Q: What surface of the target does this nanobody cover? The target is Sex-regulated protein janus-B from Drosophila melanogaster: MKMFKSLRLLPHIVSPFQKCYSTDLISLVGVPRVKITKGQNRYLLVNIHTHGFTKYGRVIVRGADVDNHLAVFDSILEELEPEGICAKILGGGRILNEAENKKIKIYGTSRTFGGADHTRTRNILQAWTTYKDFKITVKQ

The starting nanobody is: QLQLVESGGGLVQAGGSMRLSCAASGTITDYFVGWHRQAPGKQRELVAKIYRDRTGYDDSVKGRFTISRDNTKNTVYLQMNSLKVEDTAVYYCAADGVFPEDKVYWGQGTQVTVSS

Folding the sequences together gives this model.
Amino acid sequence: MKMFKSLRLLPHIVSPFQKCYSTDLISLVGVPRVKITKGQNRYLLVNIHTHGFTKYGRVIVRGADVDNHLAVFDSILEELEPEGICAKILGGGRILNEAENKKIKIYGTSRTFGGADHTRTRNILQAWTTYKDFKITVKQ
Amino acid sequence: QLQLVESGGGLVQAGGSMRLSCAASGTITDYFVGWHRQAPGKQRELVAKIYRDRTGYDDSVKGRFTISRDNTKNTVYLQMNSLKVEDTAVYYCAADGVFPEDKVYWGQGTQVTVSS
């Protein structure tokens, strides 16, 4: 029986030689951790990973001013389509991005995908350069 | 529990074509299904994936390989055209679900050998 993880390249960010076969690892690092819009967003919290290898993923935040959370997921699929990257949906909610006031409010749920851990979303946003100085609140 | 069975591998001459099948024991609608390959002495690498009507390909196979699915048969296909010796590998399908509770399921693999 083959263990996929035994083939993982552990440390070598030296990997220009890996671009031909291991572009998925490079592509995963290159996916921006945060994409949201100004104003009202429906958002998803998503773990992205190389297809078949779920334990070494990255969690990303994706929001847009759209009518439903399925539209957010469809945008994520489009973003990840040319890469070997897959997604697991960790839940959703809403983000109000009052960029002019440097305030973000995270709240709500997704009917389709359930509620995200908004504290995790806040921590990701607070670490993102654009929002590091914002007041970011979670409404339970 | 989802079971995956690959078939269709074998020996083919360079420039030839081959079609692999991955039959699933249940619905795969909410799974990214991918074909991976592993050549001797190399790491297992994703060559194509499909989720619903969206597909992705590794650059080394783009334009030569086509992934497709038939949801009425719970089967995913890999059509391989213009085969090269460097396509020689064991080909595995895997189903990777979109929900956190979904496990990753792998098939047993099917050997593809491309002779010059």

A: It covers one face of a helix, the neighbouring strands and a loop containing target H51, with each chain numbered sequentially rather than by an antibody scheme. Binder F32, G34 and H36 hydrogen-bond to that histidine, CDR2 meets the helix, and CDR3 runs along target K88 and I89. Every structure here is computed, and every effect comes from a model's assessment of the interface, with nothing measured.

Q: Taking the start as the reference, the best design so far, what do G56N and P100E do together?

A: Computed binding stays about level, so the reference stands. Binder G56 only grazes target E81, whereas N56 hydrogen-bonds to its backbone. In CDR3, E100 replaces proline's faint contacts with a backbone hydrogen bond to target K88. However, the pose shifts and binder R54 loses its salt bridge to target D74, so gains and losses may cancel.

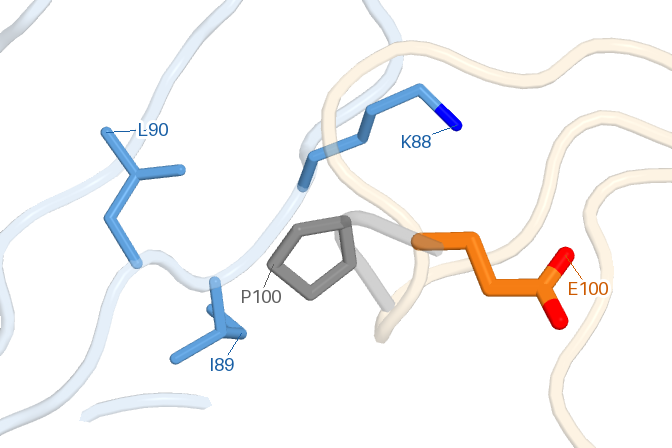
P100E beside target K88, I89 and L90, with the old side chain gray, the new one orange and target residues blue. Only one of the repeated predictions is pictured each time, with dashes for its possible hydrogen bonds; the text counts only contacts that most of the models share.

Q: What about P100W?

A: Computed binding goes down sharply. The proline sits lightly against target K88, I89 and L90, and the mutant cannot be placed reliably on the target. Tryptophan may be too bulky here, though there are no dependable new contacts to confirm that.

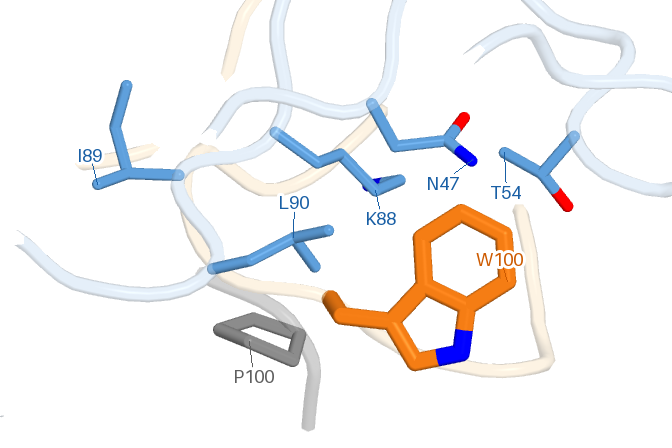
P100W with target N47, T54, K88, I89 and L90.

Q: How does D96E fare in CDR3?

A: It sends computed binding far down. Binder D96 hydrogen-bonds to target H49 and the backbone of G52, and forms a salt bridge with K88. Glutamate keeps the H49 and K88 links but loses the G52 bond. Since the charge is unchanged, the extra methylene probably spoils a close fit.

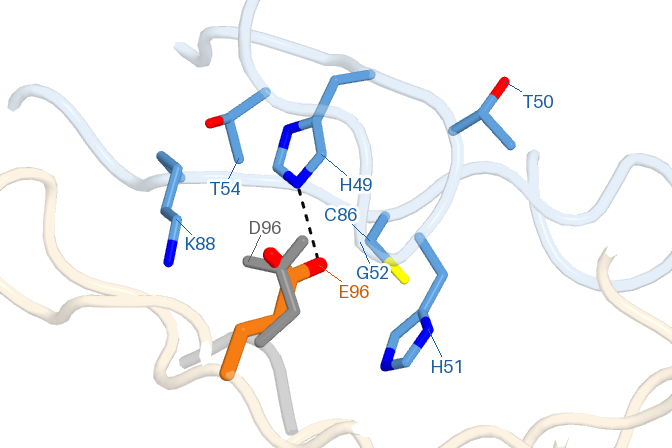
D96E among target H49, H51, G52 and K88.

Q: And G56N paired with K103G?

A: Computed binding goes up, and this mutant becomes the reference. Binder N56 again bonds to the backbone of target E81, while position 103 has no lasting contact before or after. The pose shifts, bringing binder F99 against target F113 and into a backbone hydrogen bond with K88. Glycine may help CDR3 settle, but neither substitution is tested alone.

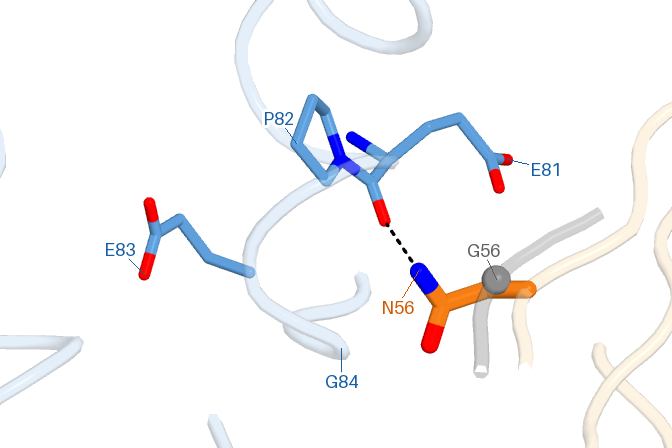
G56N beside target E81, P82, E83 and G84.

Q: From there, what happens with N56G and V98A?

A: Down goes computed binding. Binder position 56 gives up its bond to target E81. Alanine at 98 preserves the backbone pairing with target I89 but loses valine's packing against F73 and I89. Either loss could matter, and the pose moves too.

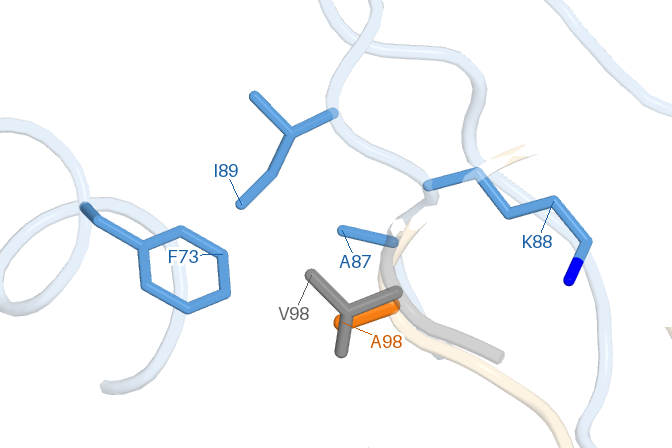
V98A near target F73, A87, K88 and I89.

Q: What does P100E do by itself?

A: Computed binding hardly moves, and proline stays. Where the proline brushes target K88 and I89, glutamate rests against L90. The position seems to tolerate a flexible, charged side chain without profiting from it.

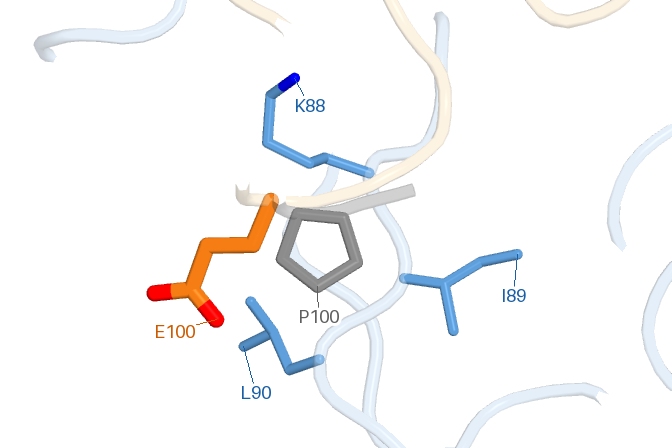
P100E alongside target K88, I89 and L90.

Q: Suppose V98A comes with F99G?

A: That pair takes computed binding down. The backbone hydrogen bonds to target K88 and I89 survive, but binder position 98 no longer packs against target F73 and I89, nor 99 against F113. This suggests that the backbone bonds need hydrophobic packing around them. Both mutants containing V98A do worse, though neither isolates it.

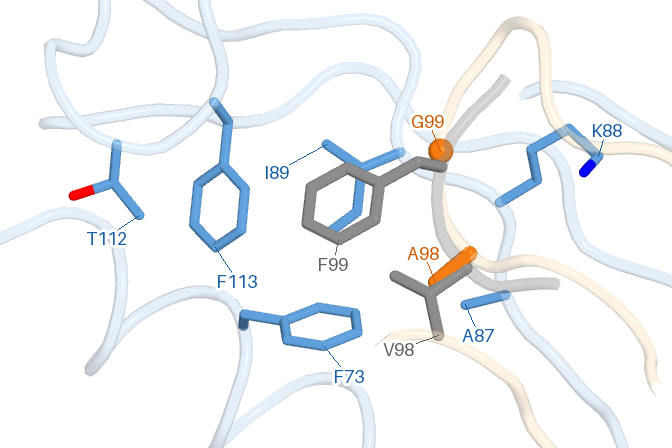
V98A and F99G with target F73, K88, I89 and F113.

Q: What is the effect of V33N in CDR1?

A: Computed binding goes down a long way. Both side chains only skim target H51, yet the binder's neighbouring F32, G34 and H36 all lose their hydrogen bonds to it. Valine probably supports the local fold that aligns those residues, a job for which polar asparagine is poorly suited.

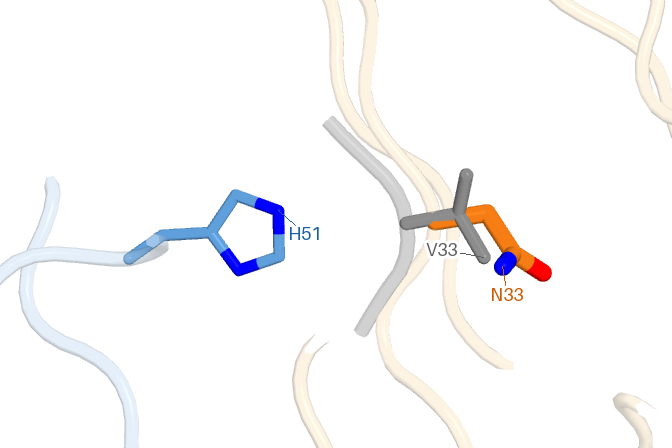
V33N next to target H51.

Q: And G34H together with R54Y?

A: Computed binding goes steeply down, and no trustworthy pose emerges. In the reference, binder G34 makes a backbone hydrogen bond to target H51, while R54 lies against target L77 and forms a salt bridge with E78. Histidine might crowd the first site, and tyrosine cannot supply the charge at the second, but their effects cannot be separated.

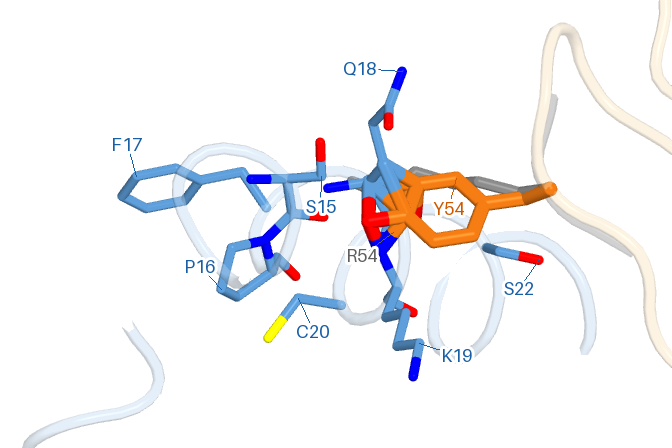
R54Y, with the old binder laid onto the new pose, near target S15 through C20 and S22.

Q: How about N56I?

A: With isoleucine, computed binding goes down. It touches target E81 but has no side-chain donor to replace asparagine's hydrogen bond. The pose shifts, and binder F99 loses its backbone bond to target K88. A polar side chain appears to suit this end of the helix better.

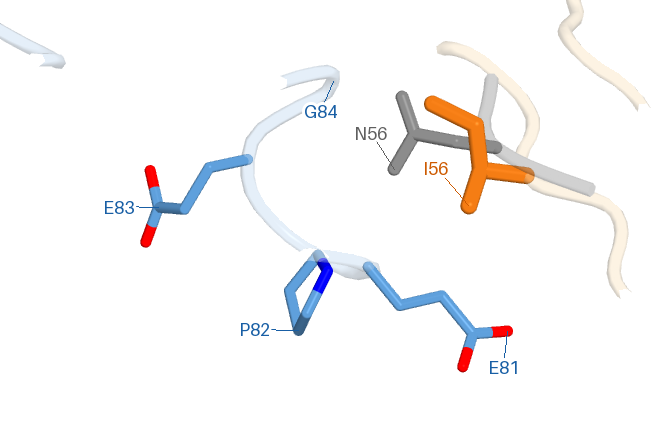
N56I beside target E81, P82, E83 and G84.

Q: What comes of Y51I in CDR2?

A: Computed binding is essentially unchanged, so tyrosine remains. Binder Y51 leans on target F73 and L77, while isoleucine reaches only L77. Binder R52 picks up contact with F73 and a salt bridge to target D74, which may compensate.

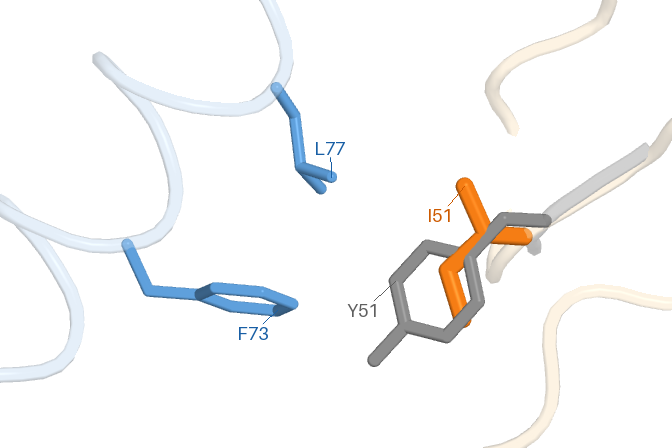
Y51I with target F73 and L77.

Q: What does D30N do in CDR1?

A: Computed binding goes up, making this the new reference. Neither residue has a persistent contact with the target. Elsewhere, binder K49 gains packing against target H51 and binder A94 loses a backbone bond to it. Removing a negative charge may help, but the contacts do not explain the gain.

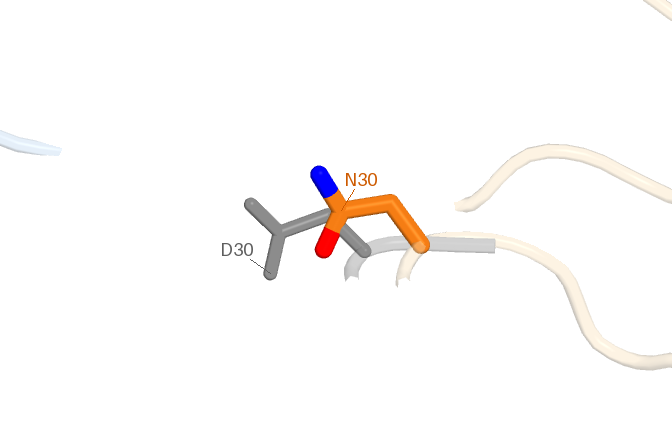
D30N, with no target residue close enough to be drawn.

Q: And K49T in CDR2?

A: Computed binding goes up slightly, and the substitution is kept. Threonine retains lysine's contact with target H51 but gives up the packing against G84 and the salt bridge with E81. As the pose shifts, binder L46 meets target G84 and binder F99 meets I89, though F99 loses its bond to K88. Binder N56 trades its hydrogen bond to target E81 for packing. The smaller side chain may allow a fit that just outweighs those losses.

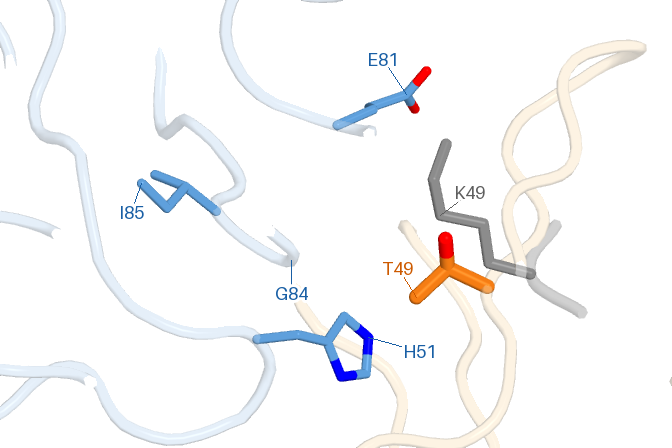
K49T among target H51, E81, G84 and I85.

Q: How does F99Y compare?

A: It brings computed binding down. Binder F99 contacts both target I89 and F113, whereas tyrosine keeps only F113, and binder G103 loses a backbone bond to target K88. The added hydroxyl may sit poorly in this hydrophobic patch.

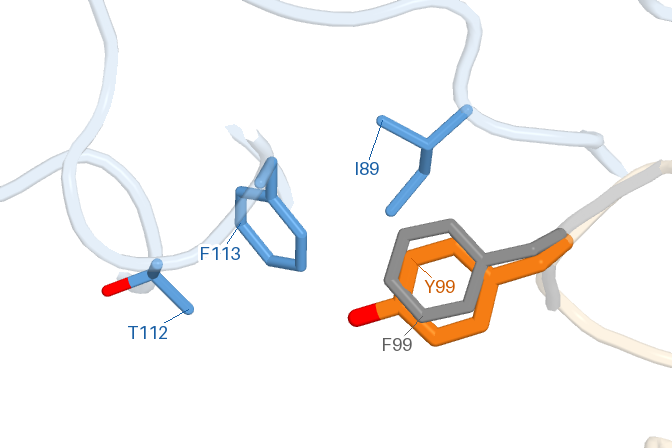
F99Y near target I89, T112 and F113.

Q: Which design is best overall?

A: The mutant carrying D30N, K49T, G56N and K103G. Its computed binding is far above that of the start, and its interface is predicted with confidence. Its sequence is: QLQLVESGGGLVQAGGSMRLSCAASGTITNYFVGWHRQAPGKQRELVATIYRDRTNYDDSVKGRFTISRDNTKNTVYLQMNSLKVEDTAVYYCAADGVFPEDGVYWGQGTQVTVSS

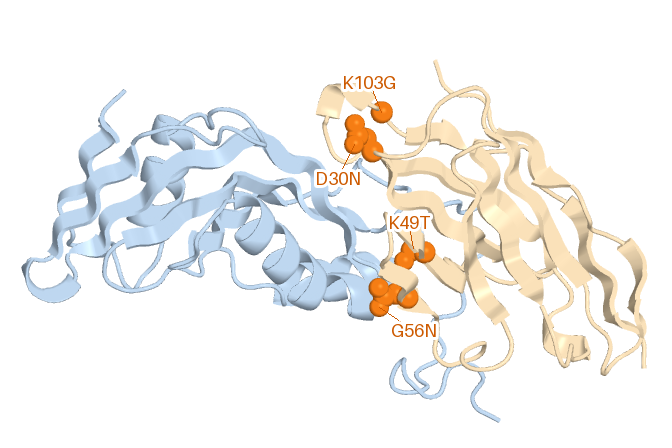
The whole final complex, with the target pale blue, the binder pale orange and side chains that differ from the start as orange spheres.

Q: So what does this target want from a binder?

A: The predictions favor a hydrogen-bond network around target H51, supplied by binder F32, G34 and H36 and apparently supported by V33. They favor a short acid at binder position 96, linking target H49, G52 and K88, and hydrophobic V98 and F99 over target F73, I89 and F113. At the helix, binder R54 supplies a positive charge for target E81, and asparagine is preferred to isoleucine at 56. Neutral asparagine suits binder position 30, threonine has a small edge at 49, and glycine at 103 is favored in company with N56.

There is some freedom, since binder position 51 accepts isoleucine and 100 accepts glutamate. The predictions argue against lengthening D96, putting asparagine at 33, tyrosine at 99 or tryptophan at 100, trimming 98 and 99 together, or combining G34H with R54Y.